The binding site on small ribosomal subunit protein bS6 from Leptospiraceae poses a problem of mixed chemistry. Its strands and adjoining loops place hydrophobic and aromatic side chains beside charged ones, so a binder must cover greasy surface without leaving polar groups cut off from both water and partners.

Target sequence: MRNYEITAVYRTNAVEETRNSFKDILSKNGVAVQSEEDWGNKRLWHHVDGEENGFYHHFKCNAEPSSIAKIENDAKLNLNILKAMVIRQNG

The starting minibinder, 78 residues long: HLTPEEREAAKRILQEMGIGFRRMVRAINRLIRENPSLSDEEADRLNQFLATKWFYLFVLAHKYAGPDFEFDLEPYAQ

Backbone model:
């Protein structure tokens, strides 16, 4: 298992439902959330996506590397999860 | 865990990356505008590339420069 940081961005009109769905994805795939932090609404940088804001949610967690690919695949199935980024930590 | 000196160096690097991103946005917007034969799918892929790069820059800036760090992209916003 390794330490990761995960940053997810949710559609602003469905934050609580999407937050719960994403946390279920993490739990389903064996991710142990150590802490989480709301970064709040931020303007999305993309003309094609219109002028939407997204709600940024940050996690520090511990997981097997194989779980990370599963999280990314499962997150794509939820259209309210706009982006997700995983950063592997040293240590 | 960055020292104050390392954090200031990270801020400088992130500002350079933000300037580079702004230049890339301008170039891609010009390419799309000047090539009406590009398919909607091709233009969308270029714009998704920009959105992904911005997302990465934002996360890195928050992590290494702090939650209050702002890219100096004023000319781009105007």
């Amino acid at each position: 298992m390794r330490n990761y940081e995960i940053t997810a961005v949710y559609r602003t009109n469905a934050v609580e439902e999407t937050r719960n769905s994403f946390k279920d994805i993490l739990s389903k795939n064996g991710v142990a959330v150590q802490s989480e932090e709301d970064w709040g609404n931020k303007r999305l940088w993309h003309h094609v996506d219109g002028e939407e804001n997204g709600f940024y949610h940050h996690f520090k967690c511990n997981a097997e590397p194989s779980s990370i690919a599963k999280i990314e695949n499962d997150a794509k199935l939820n259209l309210n999860i706009l982006k997700a980024m995983v950063i592997r930590q040293n240590g | 865990h960055l020292t104050p000196e390392e954090r200031e160096a990270a801020k400088r690097i992130l500002q350079e990356m933000g300037i580079g991103f702004r230049r890339m946005v301008r170039a891609i917007n010009r390419l799309i505008r000047e090539n009406p034969s590009l398919s909607d799918e091709e233009a969308d892929r270029l714009n998704q590339f920009l959105a992904t790069k911005w997302f990465y820059l934002f996360v890195l800036a928050h992590k290494y420069a702090g939650p209050d760090f702002e890219f100096d992209l004023e000319p781009y916003a105007q």

Every structure and binding outcome here is computed, not measured. Each step alters the parent, meaning the best design so far. Target residues are always marked as such; all others belong to the binder.

## Step 1: positions 51, 55 and 56

With A51→K, F55→W and Y56→Q in helix 2, predicted affinity falls. Neither parent nor variant can be placed reliably on the target, so contacts cannot explain why.

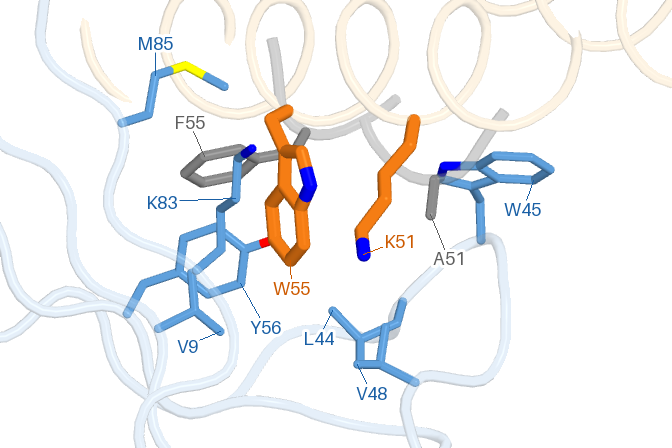
F55→W and A51→K near target W45, K83 and M85, with old side chains gray, new ones orange and target residues blue. The close-ups each come from a single predicted structure, whose polar contacts are dashed; only those that persist from model to model count as bonds in the text.

## Step 2: positions 52 and 63

T52→R and K63→H, both in helix 2, lower predicted affinity. The pair effectively moves a positive charge along the helix, but its partners are unknown while the binding geometry remains uncertain.

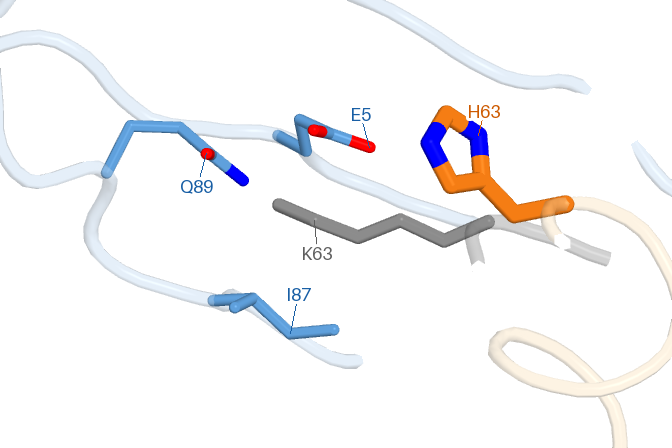
K63→H beside target E5, I87 and Q89.

## Step 3: positions 48 and 51

Q48→D and A51→W leave predicted affinity about level. Helix 2 gains an acid and a large ring without finding a dependable placement, and the parent stays.

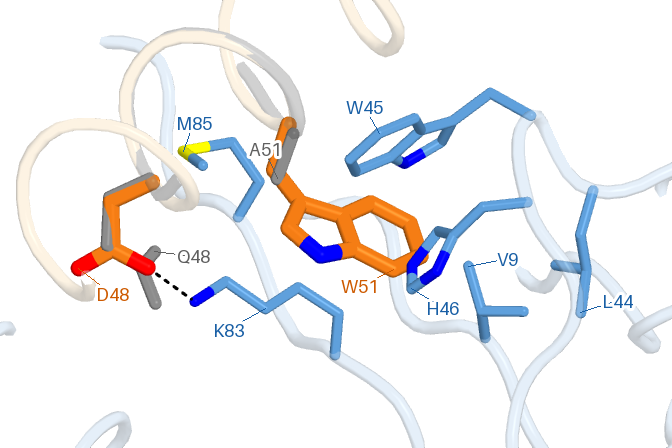
A51→W and Q48→D near target W45, H46 and K83, with the old binder overlaid on the new pose.

## Step 4: positions 54 and 62

After W54→F and H62→V, predicted affinity drops. Both changes remove hydrogen-bonding groups from helix 2, though no trustworthy structure links that to the loss.

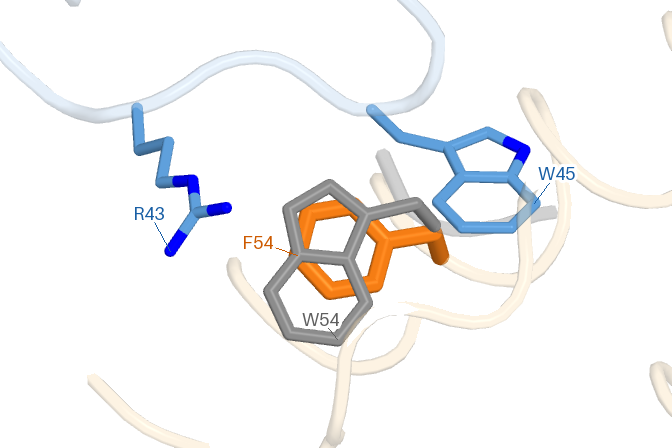
W54→F beside target R43 and W45.

## Step 5: positions 50 and 76

Pairing L50→F in helix 2 with Y76→F in a loop reduces predicted affinity. One adds a ring and the other removes a hydroxyl; their contacts are unresolved.

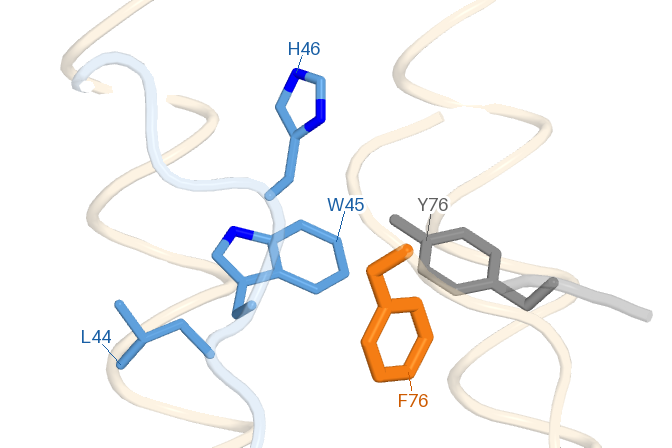
Y76→F near target L44, W45 and H46, with the old binder superimposed on the new pose.

## Step 6: positions 44, 62 and 76

D44→N and H62→R in helix 2, with Y76→R in the loop, send predicted affinity down. The more positive binder still has no clear docking arrangement.

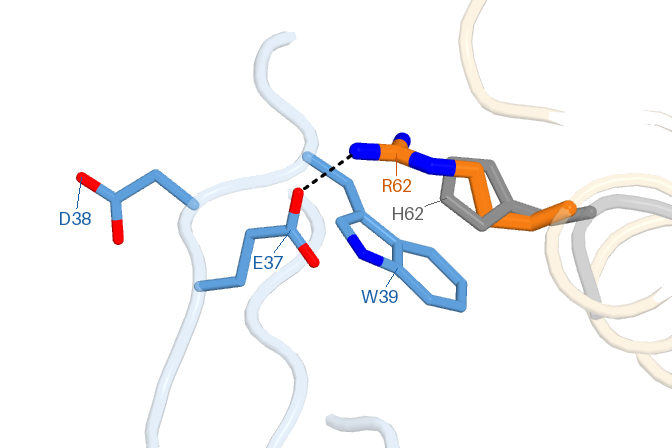
H62→R beside target E37, D38 and W39.

## Step 7: positions 48 and 62

Helix 2 takes Q48→T and H62→L, and predicted affinity falls. Every variant replacing H62 so far has lost ground, but companion changes and uncertain geometry prevent blaming that position.

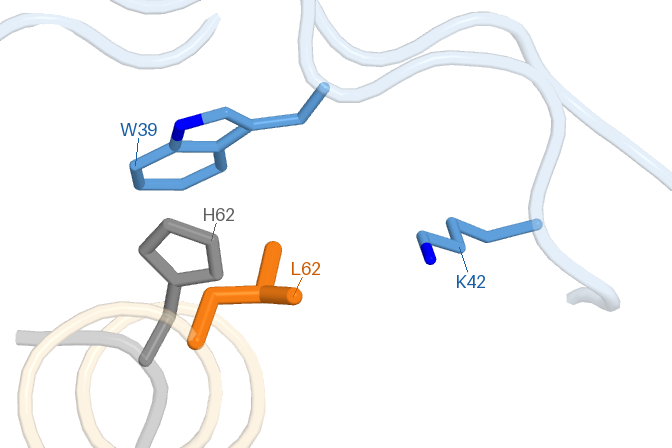
H62→L beside target W39 and K42.

## Step 8: position 58

F58→Q in helix 2 raises predicted affinity and is carried forward. The binder now has a credible placement, with Q58 resting against target Y56. A slimmer, polar side chain may suit this spot better than a rigid hydrophobic ring.

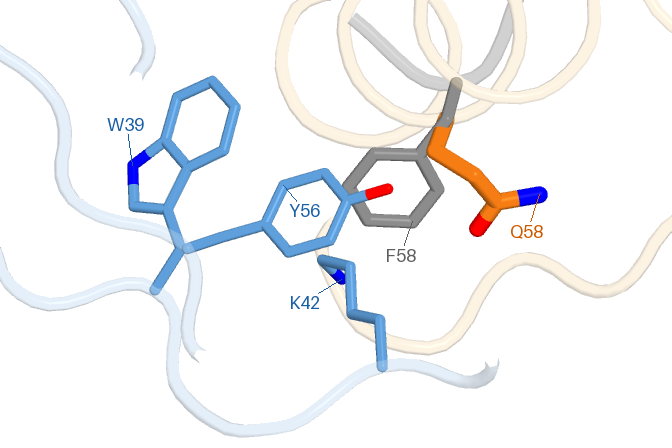
F58→Q among target W39, K42 and Y56.

## Step 9: positions 55, 56 and 62

With F55→Q, Y56→M and H62→V in helix 2, predicted affinity falls sharply. In the parent, F55 covers target T7, V9, Y56, K83, A84 and M85, binder Y56 touches target M85, and H62 hydrogen-bonds to target W39 and K42. The variant loses its defined placement. Putting an amide on that largely nonpolar patch is one plausible cause, though not isolated.

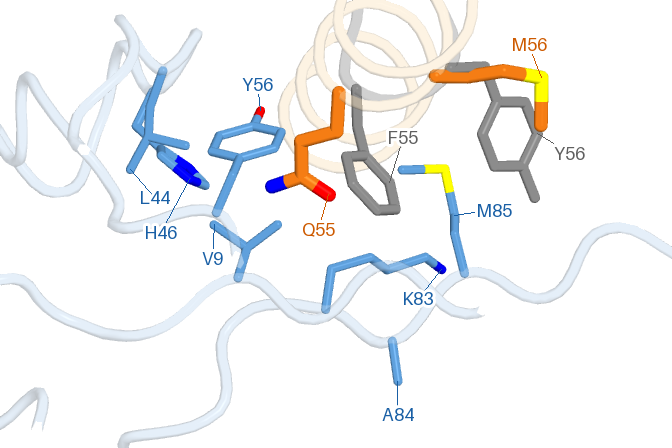
F55→Q and Y56→M near target V9, Y56, K83 and M85.

## Step 10: positions 56 and 63

Y56→V and K63→M in helix 2 lift predicted affinity, and both enter the parent. V56 still touches target M85. M63 gives up lysine's salt bridge to target E5 and extends its packing from target W39 to target H58 and I87, while F55 loses target T7. Broader packing may compensate, but neither change is tested alone.

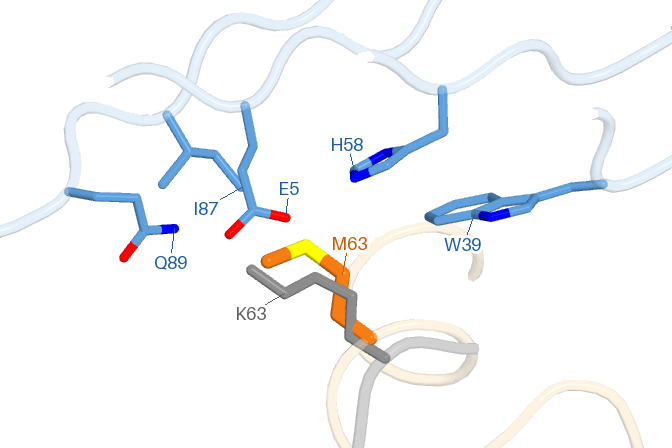
K63→M among target E5, W39, H58 and I87.

## Step 11: position 25

V25→K in helix 1 lowers predicted affinity. Both side chains lie against target W45, so no lost contact explains it. In this geometry, the ring may prefer a compact, uncharged neighbour.

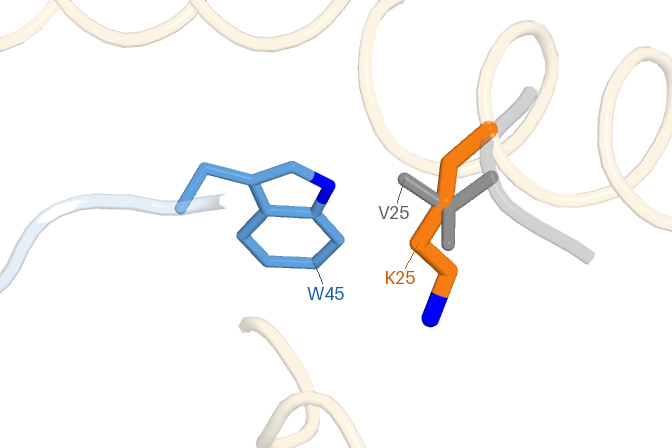
V25→K beside target W45.

## Step 12: positions 48 and 56

Helix 2 receives Q48→D and V56→Y, and predicted affinity rises, giving a new parent. Q48 only grazes target H46 and K83, whereas D48 forms a salt bridge with that lysine. The restored tyrosine keeps contact with target M85; F55 regains target T7, and N47 leaves target H46. Charge pairing is a likely contributor, although the tyrosine may also help.

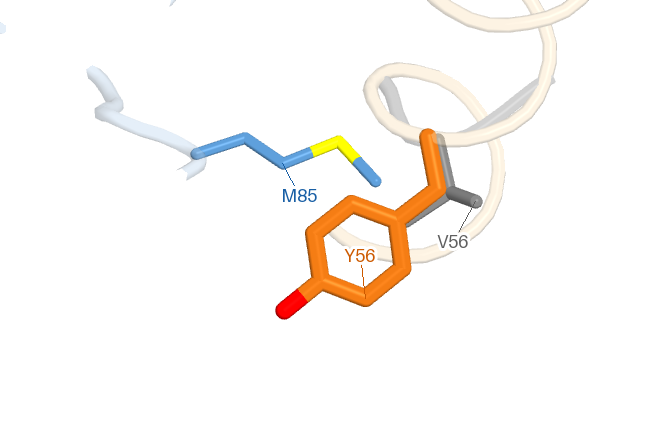
V56→Y beside target M85.

## Step 13: positions 21 and 56

F21→I in helix 1 and Y56→R in helix 2 bring a steep fall in predicted affinity. Position 21 loses target W45 and F55 loses target T7, although L50 and A51 gain contact with target W45. R56 still meets target M85, now placing a charge by a hydrophobic side chain. Either change could be responsible.

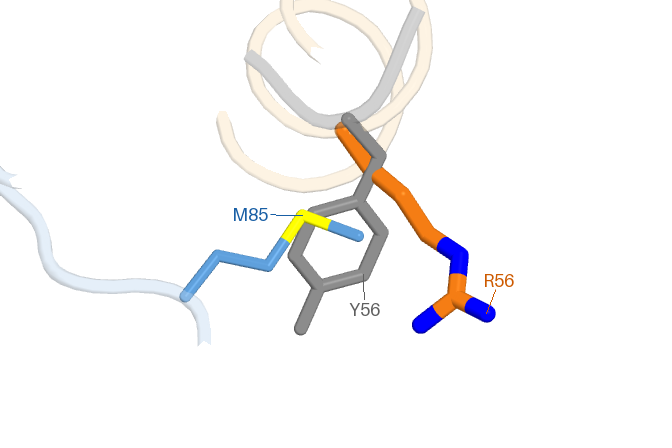
Y56→R beside target M85.

## Step 14: position 25

V25→K, repeated on the current parent, cuts predicted affinity sharply. Lysine merely brushes target W45, where valine sits snugly, and M63 loses target H58. Poorer packing may explain why the penalty exceeds that in step 11.

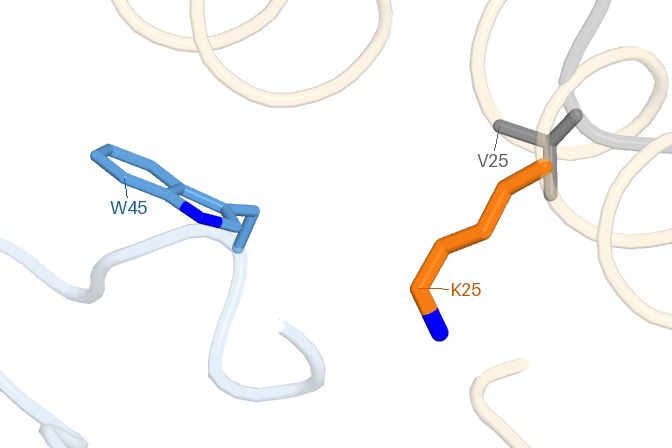
V25→K next to target W45.

## Step 15: positions 51 and 62

Under A51→G and H62→F in helix 2, predicted affinity declines. G51 loses a glancing contact with target K83. F62 reaches target Y56 but cannot keep histidine's hydrogen bonds to target W39 and K42. The polar links from D48 and T52 to target K83, and from W54 to target R43, also disappear. These losses seem to outweigh new hydrogen bonds from Q58, and glycine may loosen the helix.

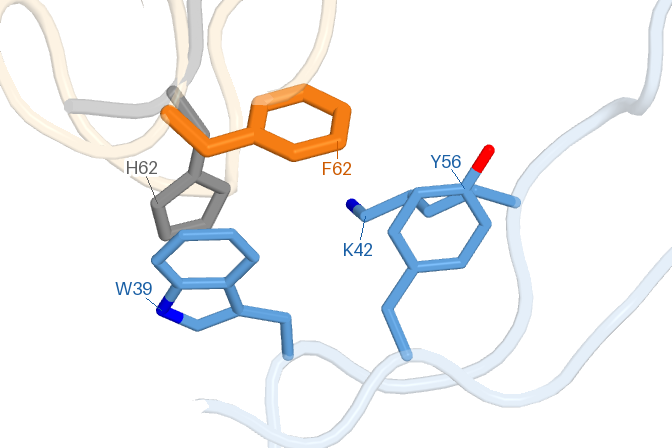
H62→F among target W39, K42 and Y56.

## Step 16: position 54

W54→Q in helix 2 decreases predicted affinity. Tryptophan lies against target L44 and W45 and hydrogen-bonds to the backbone of target R43; glutamine bonds instead to the backbone of target W45 and H46. The binder shifts, separating V25 from target W45 and breaking the D48 and T52 bonds to target K83. The new contacts apparently do not repay those losses.

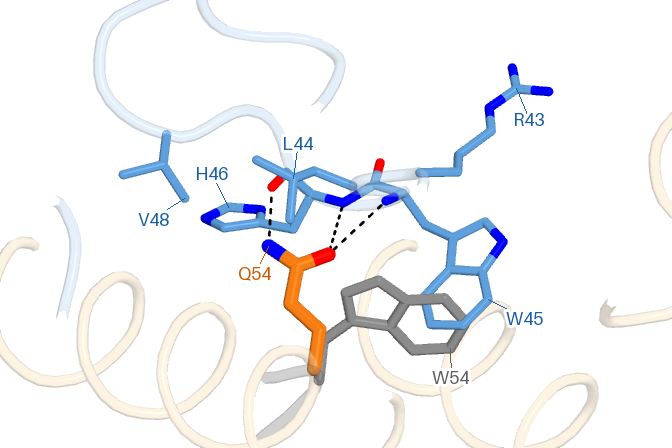
W54→Q near target R43, L44, W45 and H46.

## Step 17: positions 22, 25 and 54

Combining R22→I and V25→K in helix 1 with W54→Q in helix 2 raises predicted affinity, and all three are kept. The binder shifts again, with Q54 gripping the target's loop backbone and the bonds to target K83 lost. This time I22, unlike the arginine, covers target W45 as F21 leaves it, and K25 hydrogen-bonds to target H46. Two changes that are unfavorable alone thus belong to a favorable combination, perhaps because helix 1 now complements the shifted geometry.

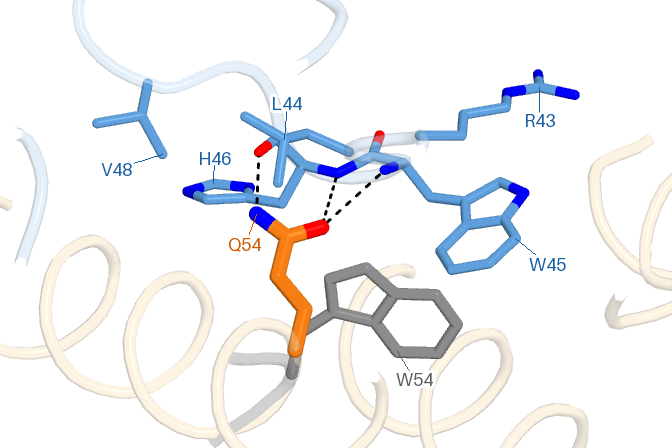
W54→Q alongside target R43, L44, W45 and H46.

## Step 18: positions 25, 55 and 63

With K25→V in helix 1 and F55→V and M63→K in helix 2, predicted affinity climbs, and this variant becomes the parent. V25 only skims target H46, which F21 now contacts. V55 gives up target L44 and V48 for target T7 and Y56, and K63 trades target W39 for the salt bridge to target E5. D48 and T52 regain their bonds to target K83, though Q58 and V59 lose some contacts. The smaller V55 may let the helix settle onto the strands, but its effect is not isolated.

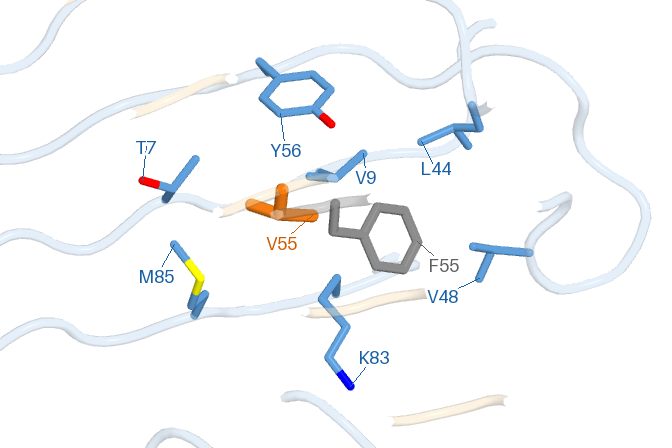
F55→V among target T7, V9, Y56, K83 and M85.

## Step 19: position 62

H62→W in helix 2 leaves predicted affinity essentially unchanged, so histidine stays. Either ring touches and hydrogen-bonds to target W39, and the extra bulk finds no new partner.

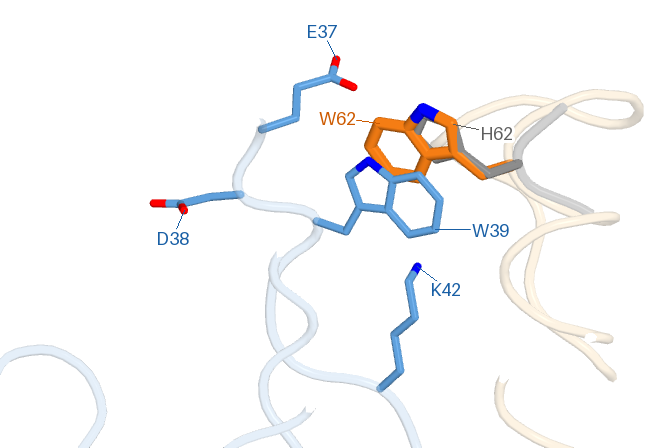
H62→W near target E37, W39 and K42.

## The resulting design

The best design comes from step 18, with predicted affinity far above the start and a confidently modelled interface. Its net changes are R22→I, Q48→D, W54→Q, F55→V and F58→Q.

Final sequence: HLTPEEREAAKRILQEMGIGFIRMVRAINRLIRENPSLSDEEADRLNDFLATKQVYLQVLAHKYAGPDFEFDLEPYAQ

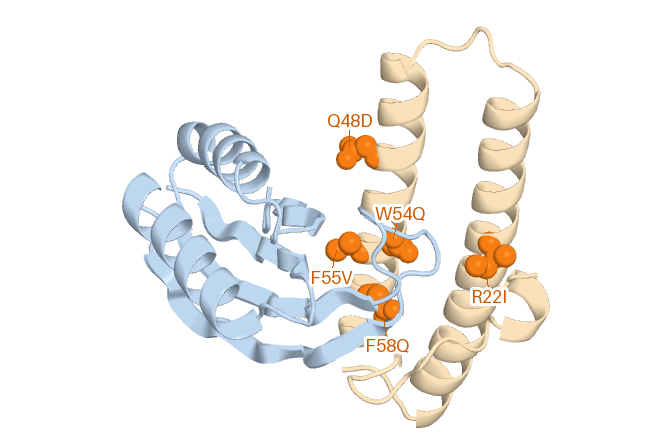
The final complex, with the target pale blue, the binder pale orange and side chains that differ from the start as orange spheres.

The predictions favor a helix with a hydrophobic centre and polar flanks. V55, Y56 and V59 together cover target T7, V9, M85 and I87. Around them, an acid at 48 and a hydroxyl at 52 engage target K83, a hydrogen-bonding ring at 62 meets target W39, and lysine at 63 pairs with target E5, although methionine also serves in earlier parents. Glutamine over phenylalanine at 58 is the only gain traced to a single change.

At the target's loop, the predictions favor backbone hydrogen bonds from Q54 when accompanied by suitable packing. I22, helped by the binder's loop, covers target W45, while F21 and L50 meet target H46 and E74 pairs with target R43.

They disfavor introducing K25 or Q54 alone. Less certainly, because the evidence comes from combined changes, they also disfavor strongly polar side chains at 55 or 56, losing the ring at 21, and purely hydrophobic replacements at 62.